# Substitutions in a minibinder against Pseudomonas ATPase P

The target is ATPase P from Pseudomonas, possibly a single domain of it, and the binder is an 80-residue miniprotein.

Target sequence: MLAIDIPGVGSLRLKHLICDYNGTLAVDGRLIDGVARRLEILGRTLALHVVTGDPLGTAEAELAALDVNLLVLSDDDQAIFKEDYLRTLGMNGVVAIGNGSNDRHMLQKSALGIAVIGPEGASSIALGAADLVALDILSALDMLTHPQRIITSLRC

Starting binder: GETKPYPVMDRNGNAEVLELTEEEAKEKLSSGSYIIFANAAKNPELAKALVKYLSSKDADEKIEAFDKMKEIRKEIREAQ

Backbone model:
Amino acid sequence: MLAIDIPGVGSLRLKHLICDYNGTLAVDGRLIDGVARRLEILGRTLALHVVTGDPLGTAEAELAALDVNLLVLSDDDQAIFKEDYLRTLGMNGVVAIGNGSNDRHMLQKSALGIAVIGPEGASSIALGAADLVALDILSALDMLTHPQRIITSLRC
Amino acid sequence: GETKPYPVMDRNGNAEVLELTEEEAKEKLSSGSYIIFANAAKNPELAKALVKYLSSKDADEKIEAFDKMKEIRKEIREAQ
Repeated sequence: MLAIDIPGVGSLRLKHLICDYNGTLAVDGRLIDGVARRLEILGRTLALHVVTGDPLGTAEAELAALDVNLLVLSDDDQAIFKEDYLRTLGMNGVVAIGNGSNDRHMLQKSALGIAVIGPEGASSIALGAADLVALDILSALDMLTHPQRIITSLRC
Repeated sequence: GETKPYPVMDRNGNAEVLELTEEEAKEKLSSGSYIIFANAAKNPELAKALVKYLSSKDADEKIEAFDKMKEIRKEIREAQ
């Protein structure tokens, strides 16, 4: 559990991380360098969940050494399925990370939404839905291991 | 083909383990009605622990089920 007190906003008690795979954690089907190590560290305090639209892609192999739940969604209604899963976990305990328009509901409705621009860019809808924007996935994951960065950005 | 214990979840959040071939899992995914947990299908005890995790409403039960999944994943990695 990761606890963050944000002056003027409130307290976060984060138990779960949901990340989109393609465009967020990975490019061309492969984890971006440095992602696996950060997920290993975060997995000590958070339950990790990775979302993909392709069960036969490289995600399972790339994540094999990590303690993550790999979710496979159909191509249809992904934003709704991501929100449904968020509700199953308990929205107030989840930090969500994504880059695409189909991440909009989980970014907006989670306790903390982080949009990642990254090498594939980001949807303006995702940027508008999130609480924070990171220039890359390593910076986004590092906010969770250095929560003062989150406090400084969100306090009001 | 060979069946595996796929954990699946429907639109209402109901989770269960289904014995499916890879082809059946693809067909179920294409129906647009399910989330499928691919990496938990490796081992029936892992699949069962994940369904317990998803179905538990109590925070302590969720933590216990998640820790059980970590133990099972470690055992799988060490056997390889």

The site centers on the target's strand from Asn69 to Leu73, which pairs with a binder strand. Nearby lie a helix bearing Phe81, Asp84, Tyr85 and Leu89, and a loop bearing Asp67.

Every structure is modelled, and every statement about binding comes from a prediction, not a measurement. Each trial modifies the reference, the best design so far. Substituted residues always belong to the binder, and their contact partners to the target.

## Trial 1

Asparagine in place of Arg11, leucine in place of Gly32 and methionine in place of Ile35 are strongly disfavored by the calculation. No reliable complex emerges. In the reference, loop residue Arg11 rests on Phe81 and forms a salt bridge with Asp84, strand residue Ile35 packs against Leu71, Leu73 and Phe81, and Gly32 only grazes the target. Asparagine cannot supply that salt bridge, though any of the substitutions could be responsible.

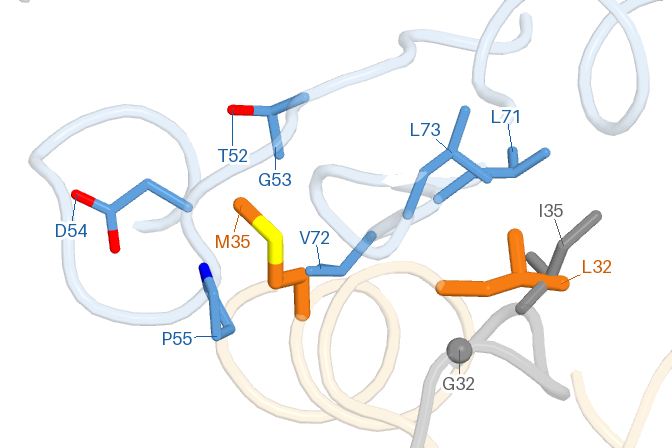
Met35 and Leu32 laid onto the earlier pose near target Pro55, Leu71, Val72 and Leu73, with old side chains gray, new ones orange and target residues blue. Each close-up shows one of several predicted models, with close polar atoms joined by dashes; the description keeps to bonds found in a majority of the models.

## Trial 2

With phenylalanine in place of Tyr53, the design is predicted to bind far better and becomes the reference. On the binder's second helix, tyrosine hydrogen-bonds to His16 and His49 and packs against them and Leu89. Phenylalanine retains only the Leu89 contact. Elsewhere, binder Tyr34 gains backbone pairing with Ser74 and Tyr6 reaches Leu56, while Met9 loosens from Tyr85 and Thr88. The hydroxyl may have cost more to bury than its hydrogen bonds repaid.

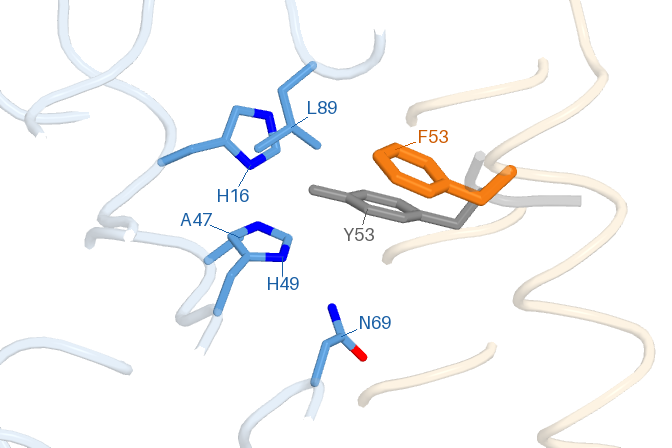
Phenylalanine in place of Tyr53, with target His16, His49 and Leu89.

## Trial 3

Asparagine in place of Met9 with tyrosine in place of Arg11 is far inferior by the score. The model finds no convincing pose. Met9, on the first strand, only brushes Tyr85 and Thr88 in the reference, so removing Arg11's charge opposite Asp84 is the more obvious suspect, although it is not isolated.

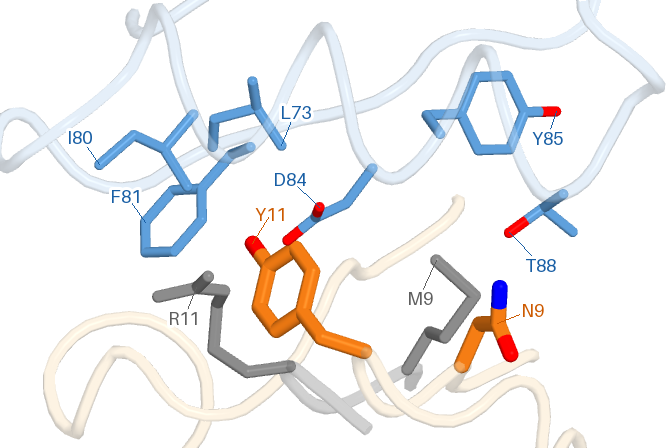
Asn9 and Tyr11, with target Phe81, Asp84, Tyr85 and Thr88.

## Trial 4

Glycine in place of Ser33 and glutamate in place of Lys48 are computed to be highly unfavorable. Loop position 33 trades packing on Phe81 for a backbone hydrogen bond to Ser74, and binder Gly32 loses its own bond to that serine. Helical position 48 has no lasting contact either way, which points tentatively to the loop.

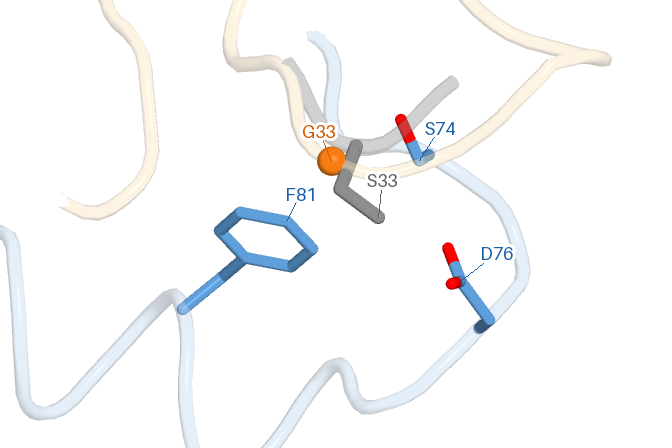
Glycine in place of Ser33, with target Ser74, Asp76 and Phe81.

## Trial 5

A variant with glycine in place of Ser33, lysine in place of Ala38 and glutamate in place of Pro44 is predicted to bind much worse. Ala38, just past the pairing strand, packs on Glu60 and Leu70. Lysine keeps the backbone pairing with Leu70 and adds a salt bridge to Glu60 and a hydrogen bond to Pro55's backbone. However, position 33 again leaves Phe81, and binder Tyr6 and Glu22 leave Leu56. Position 44 stays outside the interface.

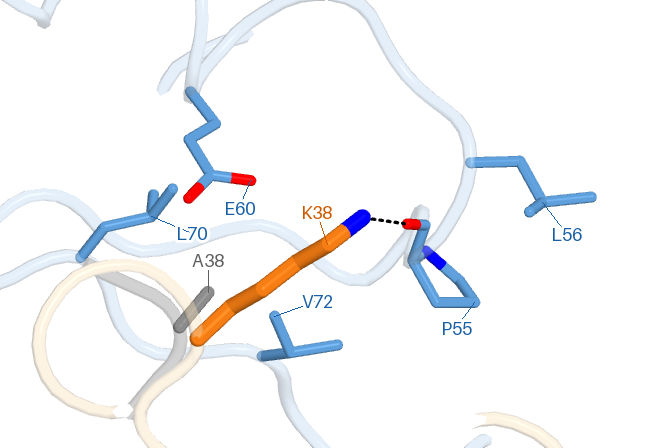
Lysine in place of Ala38, with target Pro55, Glu60 and Leu70.

## Trial 6

The calculation disfavors valine in place of Glu22 with tyrosine in place of Ala25. Both sit on the first helix. The shorter valine loses glutamate's packing on Leu56, while tyrosine reaches Pro55. Binder Ala38 also loses its packing on Glu60 and Leu70, suggesting a shift in how the binder sits.

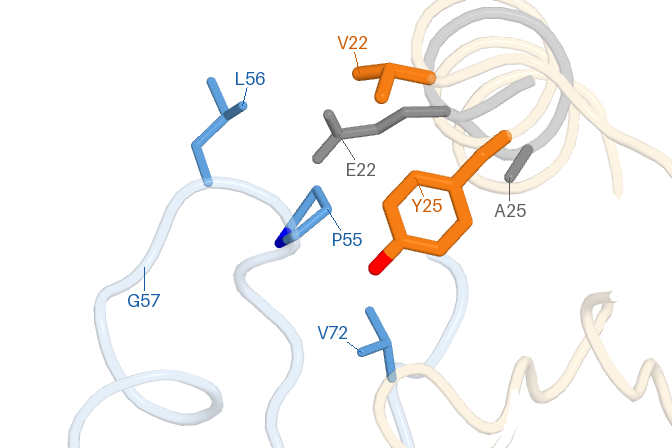
Val22 and Tyr25, with target Pro55 and Leu56.

## Trial 7

Valine in place of Ile35 plus valine in place of Arg73 is strongly disfavored by the calculation. No dependable pose remains. Valine offers less carbon to the Leu71, Leu73 and Phe81 patch. On the third helix, it cannot reproduce Arg73's salt bridge to Asp67 or hydrogen bond to Asn69. Either loss could matter.

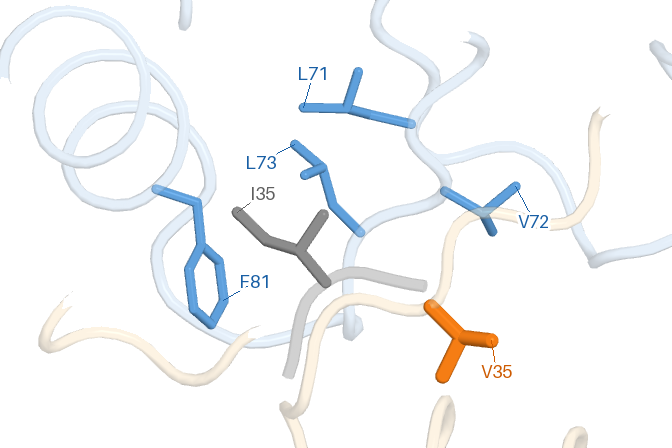
Valine in place of Ile35, laid onto the earlier pose beside target Leu71, Leu73 and Phe81.

## Trial 8

Lysine in place of Ala38, on its own, is inferior by the score. It preserves backbone pairing with Leu70, packs on Glu60 and Val72, and hydrogen-bonds to Pro55's backbone. The binder gains contacts with Lys15 and His49 but loses those from Tyr6 and Glu22 to Leu56, along with Leu29's backbone bond to Ser74. The longer side chain may fit awkwardly in this setting.

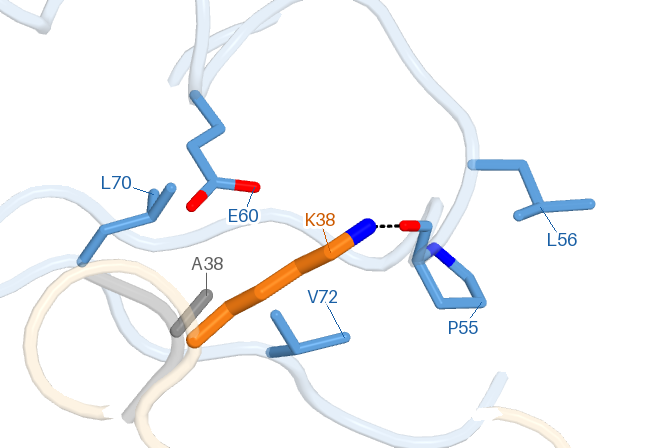
Lysine in place of Ala38, with target Pro55, Glu60, Leu70 and Val72.

## Trial 9

Lysine in place of Thr3 and glutamate in place of Lys42 are favored by the calculation, and both pass into the reference. Both lie in loops. Lys42 only skims Ala64, and neither new residue touches the target consistently, so the contacts do not explain the gain.

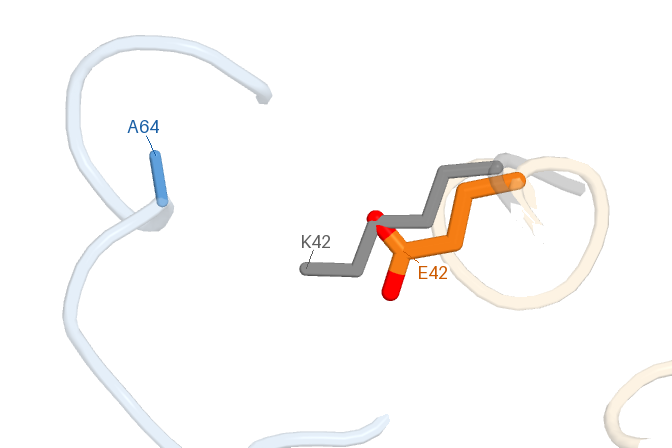
Glutamate in place of Lys42, with target Ala64.

## Trial 10

Combining glycine in place of Ser33 with lysine in place of Ala38 gives a design predicted to bind far worse. Lys38 forms a salt bridge with Glu60 and bonds to Pro55's backbone, while Gly33 retains little contact with Phe81. The drop exceeds that for lysine alone in trial 8, casting suspicion on the glycine.

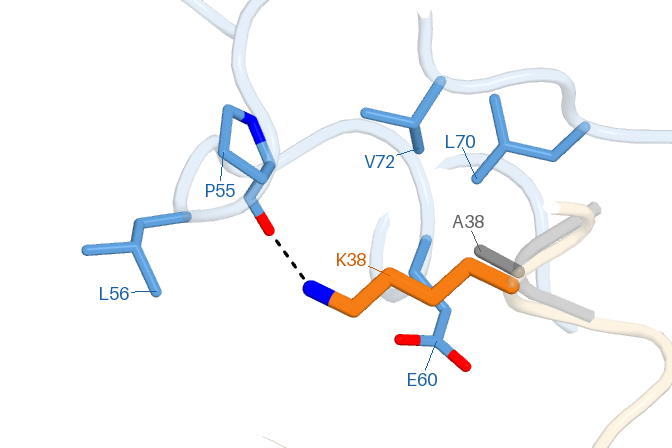
Lysine in place of Ala38, with target Pro55, Glu60, Leu70 and Val72.

## Trial 11

Alanine in place of Glu22, leucine in place of Ile35 and leucine in place of Phe66 are together computed to be very unfavorable. All three reduce packing. Ala22 scarcely reaches Leu56, and Leu35 keeps Phe81 but loses Leu71 and Leu73. Leu66, on the third helix, largely gives up the ring's contact with His16 and Ala47. The leucine at 35 suggests that shape matters there as well as hydrophobicity.

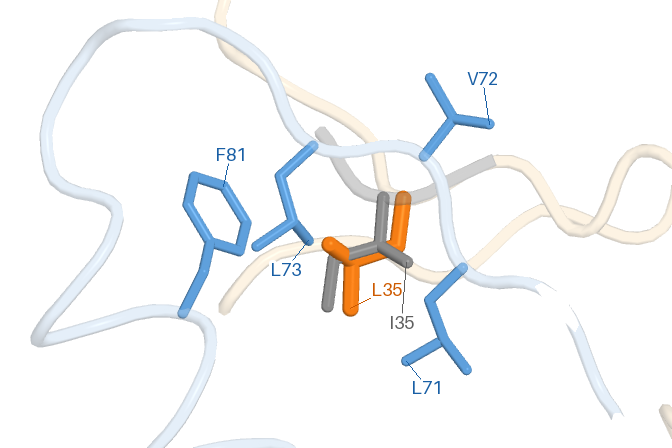
Leucine in place of Ile35, with target Leu71, Leu73 and Phe81.

## Trial 12

The design with phenylalanine in place of Ala25 and glutamine in place of Asn39 is predicted to bind worse. Phe25 packs on Pro55, as tyrosine did. Loop residue Asn39 hydrogen-bonds to the backbones of Val68 and Leu70, whereas the longer glutamine keeps the Leu70 bond and merely packs on Val68. Binder Leu29 and Gly32 also lose backbone bonds to Ser74. Neither substitution is tested separately.

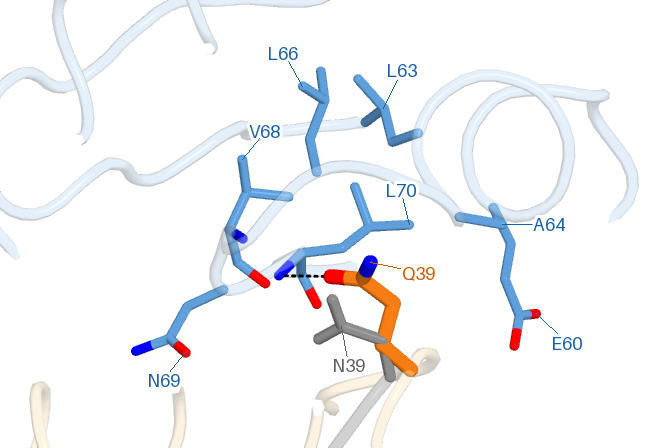
Glutamine in place of Asn39, with target Val68, Asn69 and Leu70.

## Trial 13

Lysine in place of Tyr34 with histidine in place of Ile36 proves far inferior by the score. The binder has no trustworthy placement. The original residues pair through their backbones with Ser74 and Val72, respectively. Their side chains may help hold the strand in shape, a role polar replacements could fill less well.

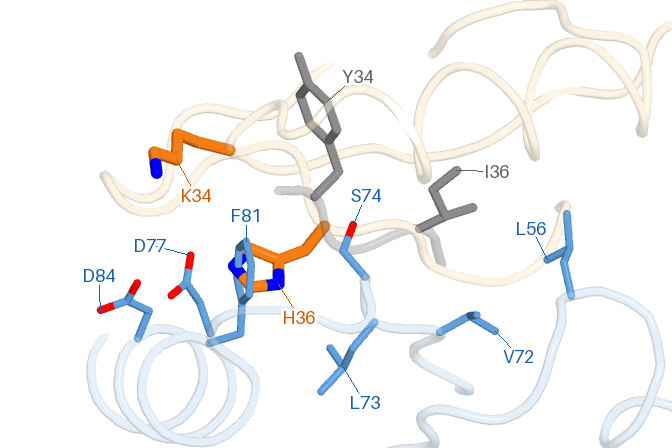
Lys34 and His36 laid onto the earlier pose, with target Val72, Leu73 and Ser74.

## Trial 14

The calculation strongly disfavors tryptophan in place of Tyr34 with leucine in place of Phe66. Trp34 preserves the backbone bonding to Ser74, and Leu66 keeps Ala47 but loses His16. Leucine at 66 also featured in trial 11, so the ring may matter, though an effect of the bulky tryptophan cannot be excluded.

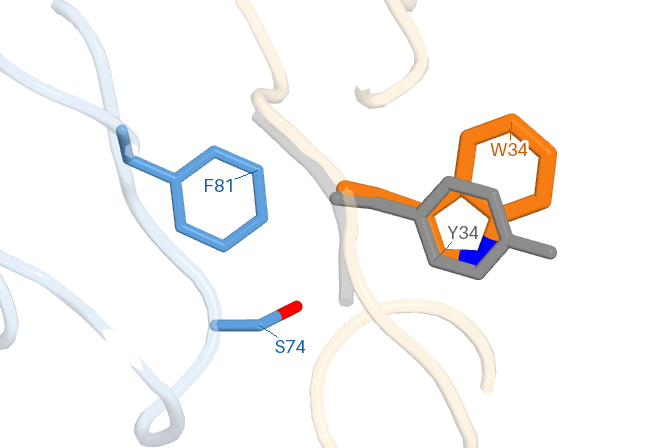
Tryptophan in place of Tyr34, with target Ser74 and Phe81.

## Trial 15

Glycine in place of Ser33, by itself, is predicted to bind much worse. Its backbone bonds to Ser74 and Asp76, but the Phe81 packing disappears, as does binder Gly32's bond to Ser74. Consecutive glycines probably leave the loop too flexible. This substitution could account for much of the decline in trials 4, 5 and 10.

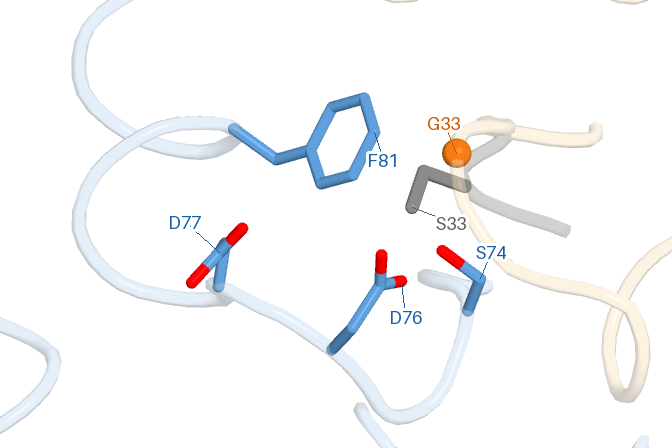
Glycine in place of Ser33, with target Ser74, Asp76 and Phe81.

## Trial 16

Lysine in place of Ala38, tried alone on the current reference, is computed to be unfavorable. It bonds to Pro55's backbone and packs on Val72, but gives up alanine's packing on Glu60 and Leu70 without forming a salt bridge. Binder Tyr6 and Lys26 leave Leu56, and Glu42 comes near the like-charged Glu60.

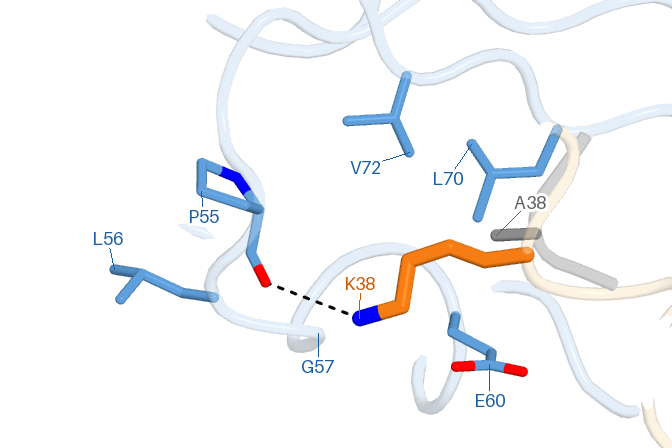
Lysine in place of Ala38, with target Pro55, Glu60, Leu70 and Val72.

## Trial 17

Lysine in place of Ala38, valine in place of Leu50 and valine in place of Leu54 are together superior by the score, and all are kept. Lys38 now forms a salt bridge with Glu60 and packs on Leu70 and Val72, without bonding to Pro55. On the second helix, position 50 remains out of contact and position 54 gives up Tyr85. Binder Phe37 gains Asn69 and Asn39 gains Glu60, although Leu56 contacts are lost and Glu42 sits near Glu60's charge. Since lysine alone is disfavored, one or both valines presumably let the binder settle differently.

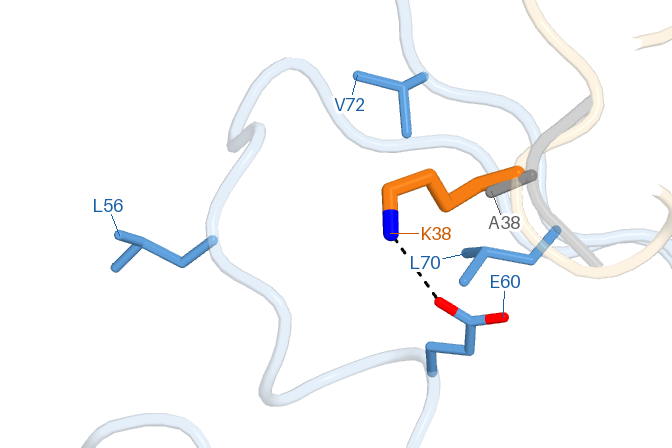
Lysine in place of Ala38, with target Glu60, Leu70 and Val72.

## The resulting design

The trial 17 variant is the best overall. It carries Lys3, Lys38, Glu42, Val50, Phe53 and Val54, has a confidently modelled interface, and is predicted to bind far better than the start.

Final binder: GEKKPYPVMDRNGNAEVLELTEEEAKEKLSSGSYIIFKNAAENPELAKAVVKFVSSKDADEKIEAFDKMKEIRKEIREAQ

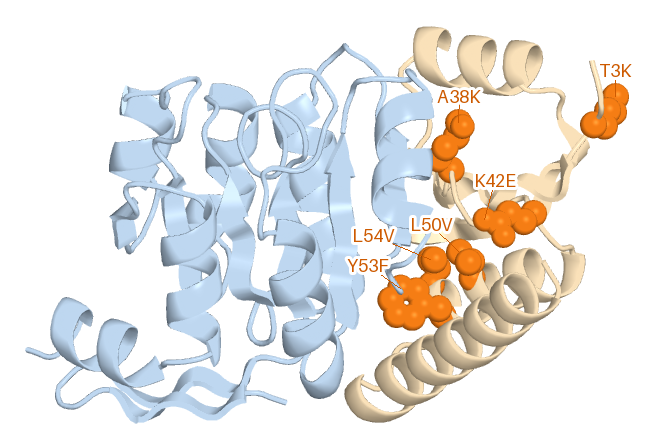
The final complex, with the target pale blue, the binder pale orange and side chains that differ from the start as orange spheres.

## What this target wants

The predictions favor a binder whose backbone at positions 36 and 38 pairs with target Val72 and Leu70. Hydrophobic side chains at binder Leu29, Ile35 and Phe37 cover that strand, with the latter two reaching Phe81 and Tyr85. The clearest single gain comes from a ring without a hydroxyl at binder position 53, facing target His16, His49 and Leu89.

The favored designs also keep an aromatic residue at 66, a short amide at 39 for the target's backbone, and arginines at 11, 73 and 77 near target Asp84, Asn69 and Asp67. These preferences are less certain, since none is tested singly and Arg77 is never varied. Lysine at 38 is favored only alongside the valines at 50 and 54.

The calculations argue most directly against glycine at binder position 33. Replacing Arg11, Ile35 or Phe66, or putting large rings at 25, appears only in disfavored combinations. Added hydrogen bonds and salt bridges do not by themselves ensure better predicted binding.